The target is a DinB-like domain-containing protein from Cytophagales, possibly just one domain of it.

Target sequence: MTIRTKSEIVENLQKIFTETTDFLNNINEQQFVQAPEGKWSSGQQTLHLIRSVKPVAVLMQGDIAQVEAFGKLKREPWDYETLVKNYLNLLNTGAKAPKPFDPKEIRPEDKTALITKFTEVNNFLIQTLDQWDEDKLDQYCIPHPLLGNFSIREMMFFTIYHTGHHLKFMKEYASVVV

Starting binder: MKLKELKKTKLYKAFMNWLGLMVKENYYDLDDDDVLKEDITEEDLEDIRKEMEKNFLIYKKNGVYFFFV

Folding the sequences together gives this model.
């Protein structure tokens, strides 16, 4: 699978965001907050995804000088497959999300509000990305908390994969605790 | 480079803005009814901010500063 252009990125973001929202809307409130001991519930996964995406979208929508100051990527750009491989390799070393992205426990009654916020943040990311010219996606970088500097394009690749990565766990953990 | 001079750079200001977005958008400047809101003390927020600064500031090559975790 090759994801490269802004159009392909938007299509795949929309696809994974819709798939995730569809899953979340098809489980009940108890399923939303249940998980095996030591694992994140679907609610916690959703909050984690919101916290991962929202700052990126806000930075990209804001003053371009705040992005330009990070300069260009200092390494060879990664394609989608390479980014995924490097992320998975990092996770295999036992790396964890930094504490600011570690989700609180979620109440069943928070389900609708969290799904609404998830949808809002995701739509905002796509709207902001549409305003970015294709050639600008490789011109600047943002420091990723775990993986170092990403180009804007690479940050979008990460968002696509990362959302699907957590959706996989949502599906797994929501079905285990009945 | 001295910390005082570092703080004047566009890079440092952009990094601090980026850190601020990650903290503020997720914890600090939220309405009471926002689903993202947590019961976090000012001390907890300061500890989170310090940990993020530590994790994002990494010396990598011959005195050139790179920010990542």
């Amino acid at each position: 699978m090759t994801i490269r252009t802004k159009s392909e990125i938007v299509e795949n973001l929309q696809k994974i965001f819709t798939e995730t929202t569809d899953f979340l809307n098809n489980i009940n409130e108890q399923q939303f907050v249940q998980a095996p001991e030591g694992k994140w519930s679907s609610g916690q996964q959703t909050l984690h995804l919101i916290r991962s995406v929202k700052p990126v979208a806000v930075l990209m929508q804001g003053d371009i000088a705040q992005v330009e100051a990070f300069g260009k990527l200092k390494r060879e750009p990664w394609d989608y497959e390479t980014l995924v491989k490097n992320y998975l390799n990092l996770l295999n070393t036992g790396a964890k999300a930094p504490k600011p992205f570690d989700p609180k426990e979620i109440r069943p009654e928070d389900k609708t509000a969290l799904i609404t916020k998830f949808t809002e943040v995701n739509n905002f990311l796509i709207q902001t990305l549409d305003q970015w010219d294709e050639d600008k996606l490789d011109q600047y970088c943002i420091p990723h908390p775990l993986l170092g500097n990403f180009s804007i394009r690479e940050m979008m690749f990460f968002t696509i994969y990362h959302t699907g990565h957590h959706l996989k766990f949502m599906k797994e953990y929501a079905s285990v605790v009945v | 480079m001295k910390l005082k001079e570092l703080k004047k750079t566009k890079l440092y200001k952009a990094f601090m803005n980026w850190l601020g977005l990650m903290v503020k958008e997720n914890y600090y400047d939220l309405d009471d009814d926002d689903v993202l809101k947590e019961d976090i003390t000012e001390e907890d927020l300061e500890d989170i901010r310090k940990e993020m600064e530590k994790n994002f500031l990494i010396y990598k090559k011959n005195g050139v500063y790179f920010f990542f975790v």

Every structure and outcome here is a computed prediction, untested by experiment.

Q: What does K37R + K60V do to the starting binder?

A: It is predicted to be highly advantageous, and both swaps carry forward. Binder loop residue 37 loses a backbone hydrogen bond to target K104 and approaches the like-charged target R51, while position 60 makes no lasting contact either way. Neither explains the gain, but the binder shifts, bringing its E25 against target R51 and P55.

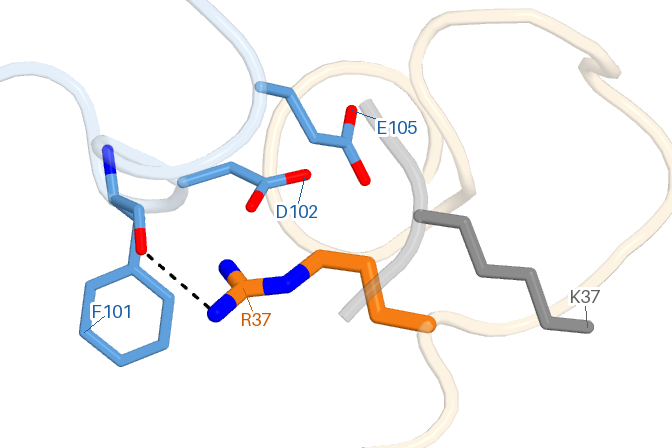
K37R near target F101, D102 and E105, with the old binder overlaid on the new pose (old side chain gray, new orange, target blue). In every panel, a dashed line is a polar contact in that particular model; only those that persist from model to model count as bonds in the text.

Q: How does L30M + Y59E fare?

A: Against the best design so far, the prediction is severely damaging. In the binder's loop, M30 keeps target L114 and adds K117. In its third helix, however, E59 gives up tyrosine's packing on target P143 and N149 and its hydrogen bond to N149. The pose shifts, and the missing ring may be why.

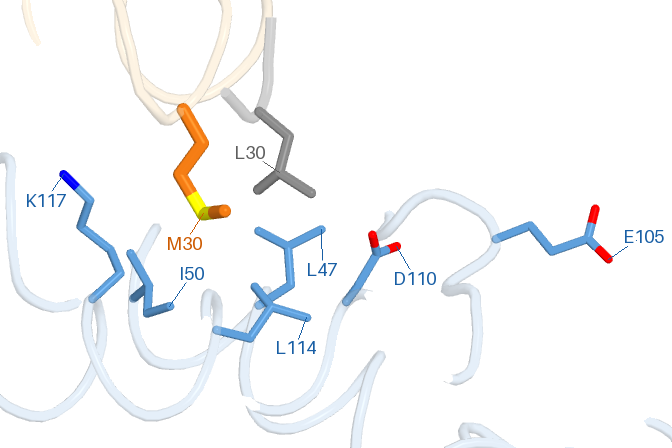
L30M among target L47, I50, L114 and K117.

Q: What about I40L + F68L?

A: This candidate is predicted to be very damaging. Binder position 40 has no stable contact with either side chain, while L68 loses phenylalanine's contact with target P98. Binder Y65 also lets go of target P143, suggesting a disturbed C-terminal loop.

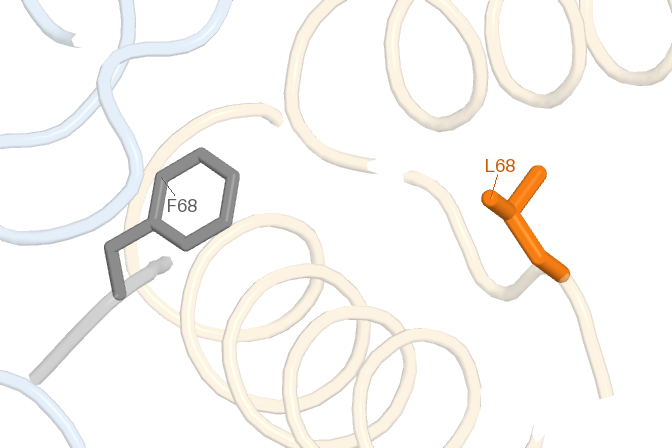
F68L, with the old binder overlaid on the new pose and no target residue close enough to draw.

Q: What happens with K10Q + L21Y?

A: A heavily damaging effect is predicted. Binder position 10 only grazes target A69, before and after. In the same helix, L21 rests on target P55, V58 and L59, whereas tyrosine keeps only V58. A bulky, polar-tipped ring probably fits this nonpolar patch poorly.

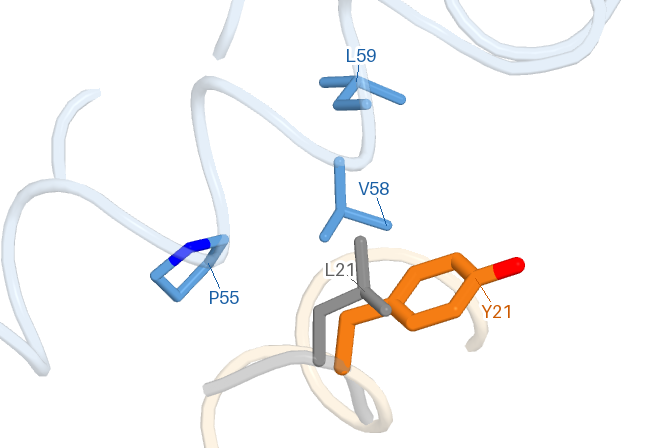
L21Y beside target P55, V58 and L59.

Q: How does E25A + N55A compare?

A: The pair is predicted to be advantageous and joins the best design so far. Binder A25 gives up a salt bridge to target K54 but keeps its backbone hydrogen bond to target R51 and its packing on R51 and P55. Binder position 55 stays off the interface. The benefit may come from the binder's loop, where D31 and R37 gain salt bridges to target K117 and E105, respectively.

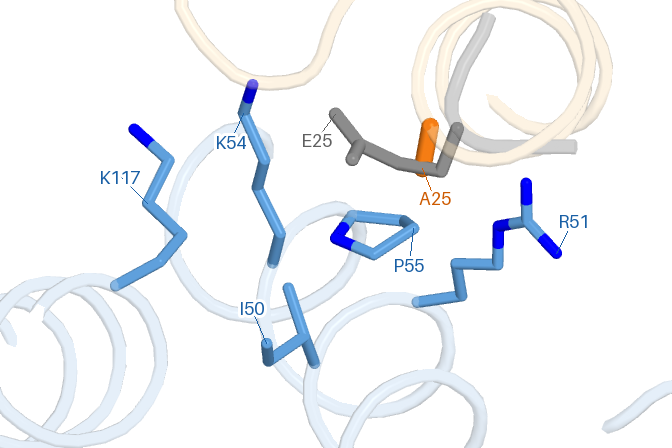
E25A with target R51, K54 and P55.

Q: What comes of N17D + Y59R?

A: It is predicted to be damaging. Binder D17 only brushes target Q66, which asparagine packs against. Binder R59 preserves the hydrogen bond to target N149 but loses the packing there and on target P143, hinting that the bond alone cannot replace the ring.

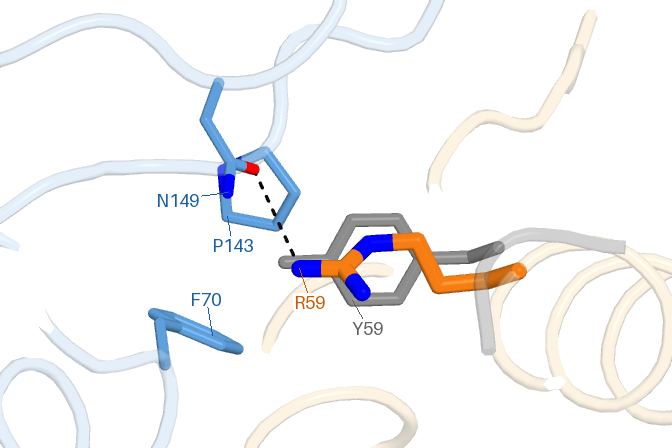
Y59R near target F70, P143 and N149.

Q: And A14Y + Y59N?

A: The prediction is damaging. Binder Y14 extends alanine's contacts with target Q66 and F70 to A65 and A69, and its backbone bonds to Q66. But binder N59 loses hold of target P143 and N149, and binder N17 leaves target Q66. These losses may outweigh the added surface.

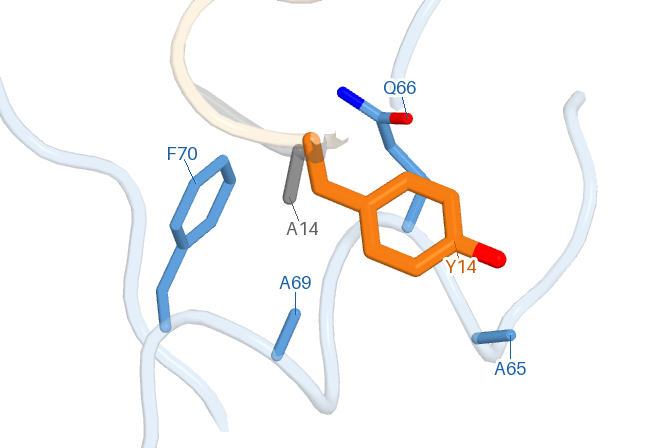
Y14, from the A14Y swap, beside target A65, Q66, A69 and F70.

Q: What is the effect of N17D + A25L?

A: Together they are predicted to be damaging. Binder D17 again loosens contact with target Q66. Binder L25 adds target K54 to its neighbours, but the binder's L21 loses target L59 and its L30 loses target K117. Leucine may crowd this spot, though the aspartate could equally be responsible.

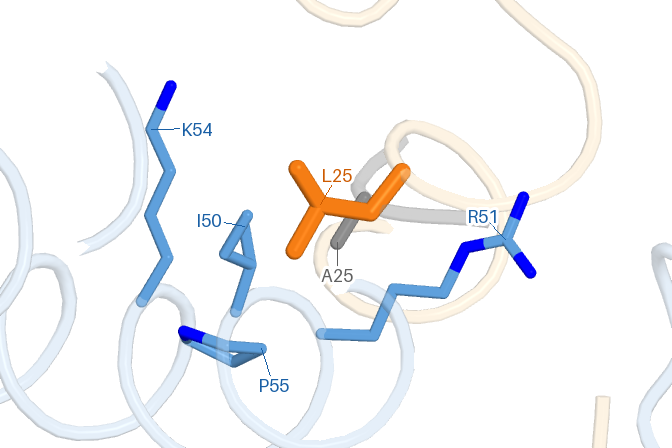
A25L among target I50, R51, K54 and P55.

Q: Where does A25G + L30Q lead?

A: It leads to a damaging prediction. Binder G25 keeps the backbone bond to target R51 but has no methyl to pack on R51 and P55. Binder Q30 only skims the surface, losing leucine's packing on target I50 and K117 and its backbone bonds to K54 and K117. Both swaps remove nonpolar contact, a plausible cost.

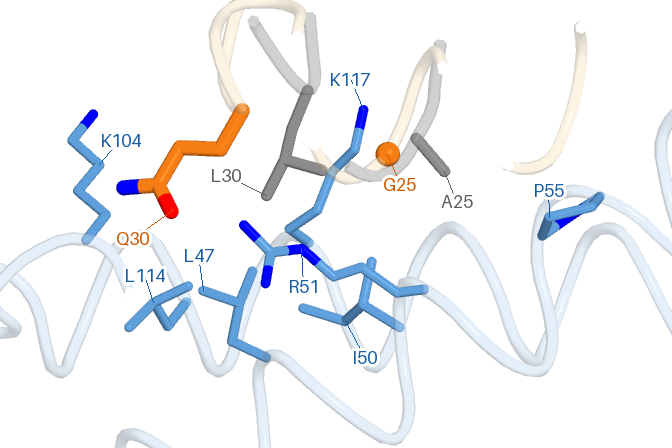
L30Q and A25G near target I50, R51, P55 and K117.

Q: How does Y59V + F66V turn out?

A: It is predicted to be strongly damaging. Binder V66 still meets target L146, as phenylalanine does. Binder V59, though nonpolar, seems too short to reach target P143 and N149, and binder Y65 slips off target H144 and P145.

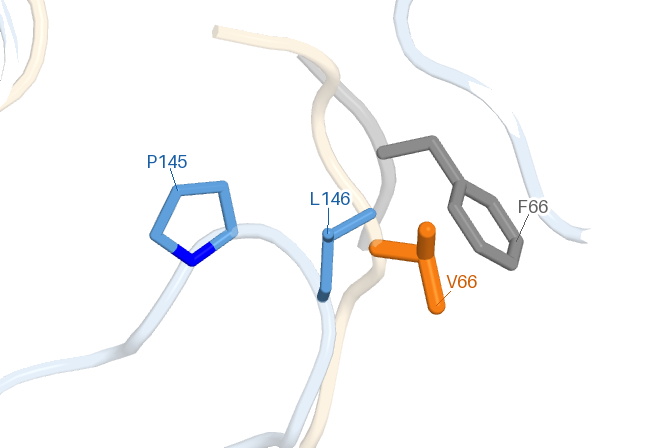
F66V beside target P145 and L146.

Q: What about D31V + Y65K?

A: A damaging result is predicted. Binder V31 escapes the like-charged target E120 but forfeits the salt bridge to target K117. Binder K65 loses tyrosine's packing along target P143, H144 and P145 and its hydrogen bond to the P143 backbone. A flexible, charged chain probably covers those rings poorly.

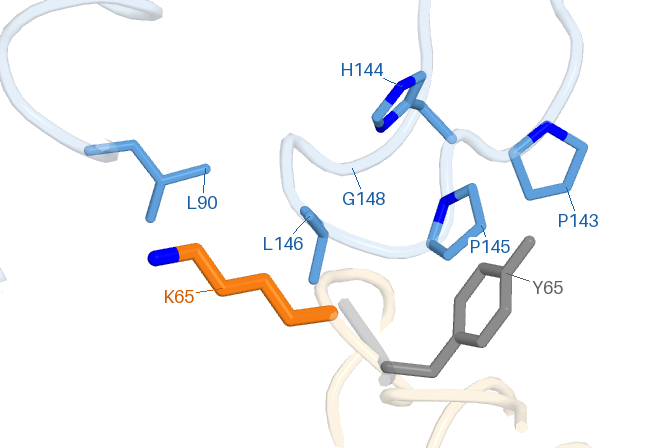
Y65K near target P143, H144, P145, L146 and G148.

Q: What does F15L + Y65F do?

A: It is predicted to be tolerated, with no real change, and is not kept. Binder L15 retains target F70 but loses P143. Binder F65 loses the hydrogen bond and the contact with target H144, yet still covers target P143 and P145, suggesting the ring matters more than its hydroxyl.

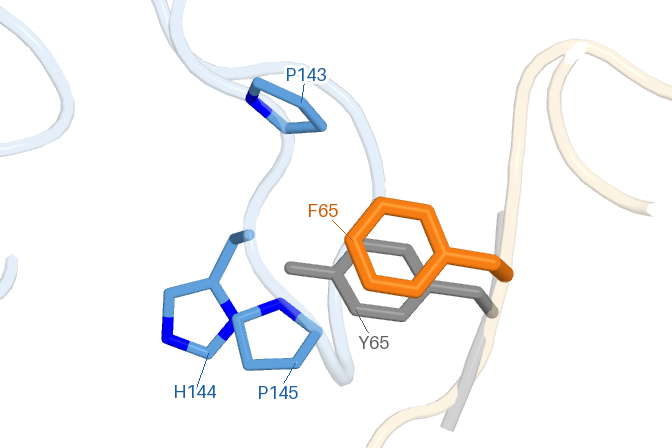
Y65F against target P143, H144 and P145.

Q: How does L21I + F68Y fare?

A: The prediction is neutral, so the best design so far stands. Binder I21, similar to leucine in size and chemistry, touches the same target P55, V58 and L59. The ring at binder position 68 trades target L146 for P98.

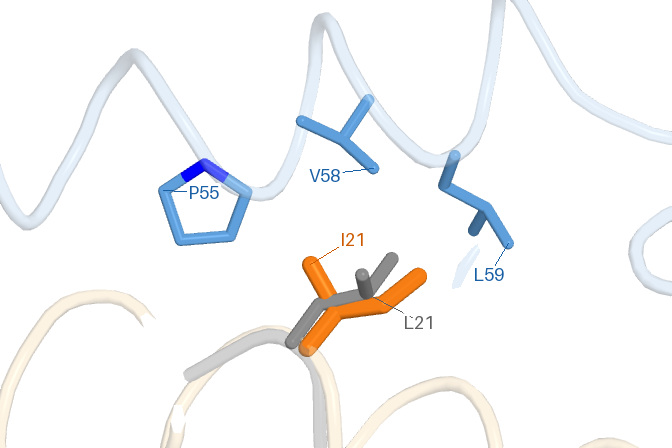
L21I beside target P55, V58 and L59.

Q: And L11V + F66A?

A: The pair is predicted to be tolerated, without a gain to carry forward. Binder V11 still packs on target F70, while binder A66 scarcely reaches target L146, so a ring at 66 looks dispensable. Binder R37 also loses its salt bridge to target E105, at no evident cost.

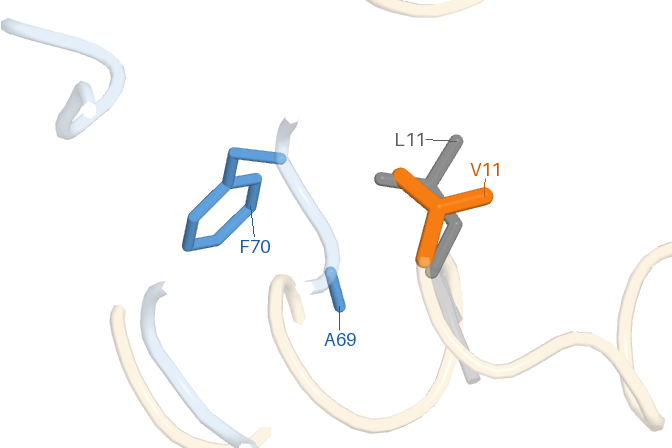
L11V near target A69 and F70.

Q: What comes of L11M + N17F?

A: This candidate is predicted to be tolerated and leaves the best design so far unchanged. Binder M11 sits more loosely on target F70 than leucine does, while binder F17 keeps target Q66 and adds L59. The two effects may cancel, or both may be minor.

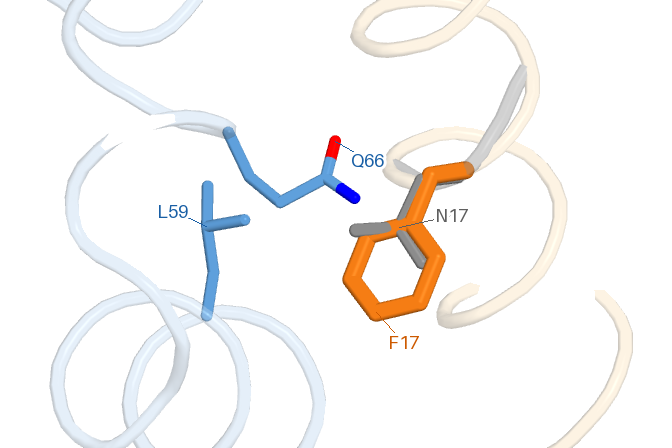
N17F with target L59 and Q66.

Q: What happens with W18V + A25D?

A: It is predicted to be severely damaging. Binder W18 spans target P55, V56, L59, I142 and P143 and hydrogen-bonds to the P143 backbone. Valine touches only target L59, F70 and P143 and cannot make that bond. Binder D25 gains a salt bridge to target K54 but leaves P55. Losing the large indole is the likelier cause.

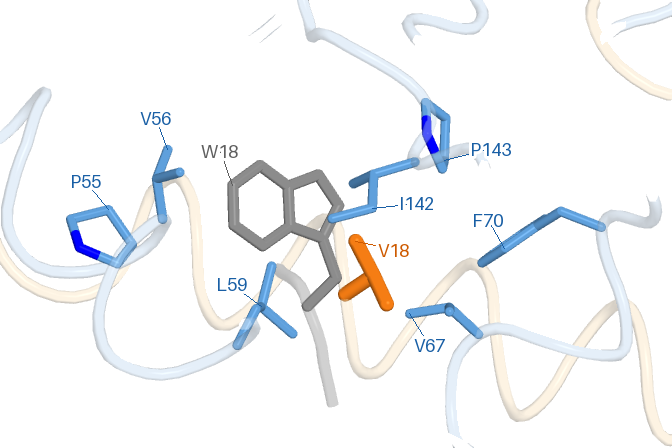
W18V among target P55, V56, L59, F70, I142 and P143.

Q: How does L30E + Y59T compare?

A: The prediction is very damaging. Binder E30 forms salt bridges to target R51 and K104 but abandons leucine's contacts with target I50, K54 and K117. Binder T59 loses target P143 and N149. The new charge pairs apparently cannot make up for the lost packing.

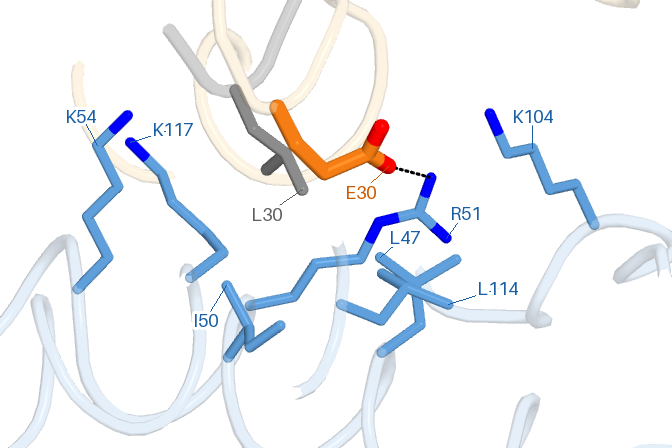
L30E near target I50, R51, K54, K104 and K117.

The best design overall carries E25A + K37R + N55A + K60V. Its predicted interface is confident and ranks far above the starting one.

Final binder: MKLKELKKTKLYKAFMNWLGLMVKANYYDLDDDDVLREDITEEDLEDIRKEMEKAFLIYVKNGVYFFFV

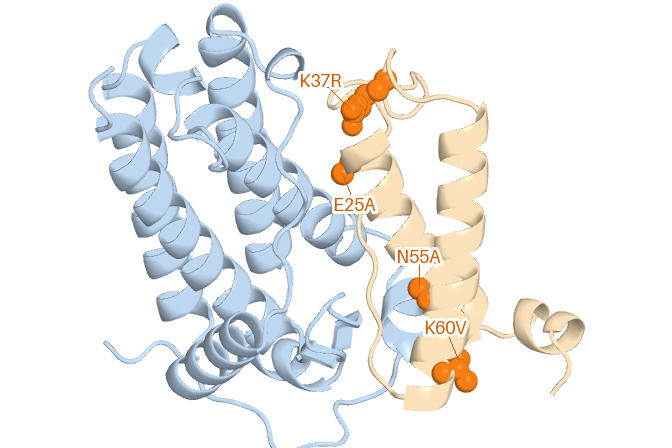
The final complex, with the target pale blue, the binder pale orange and side chains that differ from the start as orange spheres.

The predictions favor a largely nonpolar interface, though paired swaps leave each position's role an inference. The binder's second helix appears to need tryptophan at 18, bridging target P55, V56 and L59 to I142 and P143, and leucine or isoleucine at 21, on target P55, V58 and L59. Alanine at 25 suits target R51 and P55. In the binder's following loop, the favored arrangement has L30 on target I50 and D31 paired with target K117.

Around target P143, the predictions favor aromatic rings: tyrosine at binder position 59, and tyrosine or phenylalanine at 65. Binder positions 11, 15 and 66 accept smaller nonpolar side chains. R37 and V60 arrive together with a large predicted gain that their own contacts do not explain.

Above all, the predictions argue against replacing Y59, since every candidate that does so fares worse. They also discourage shrinking W18, placing tyrosine at 21, aspartate at 17 or lysine at 65, and trading packing at 25 or 30 for salt bridges.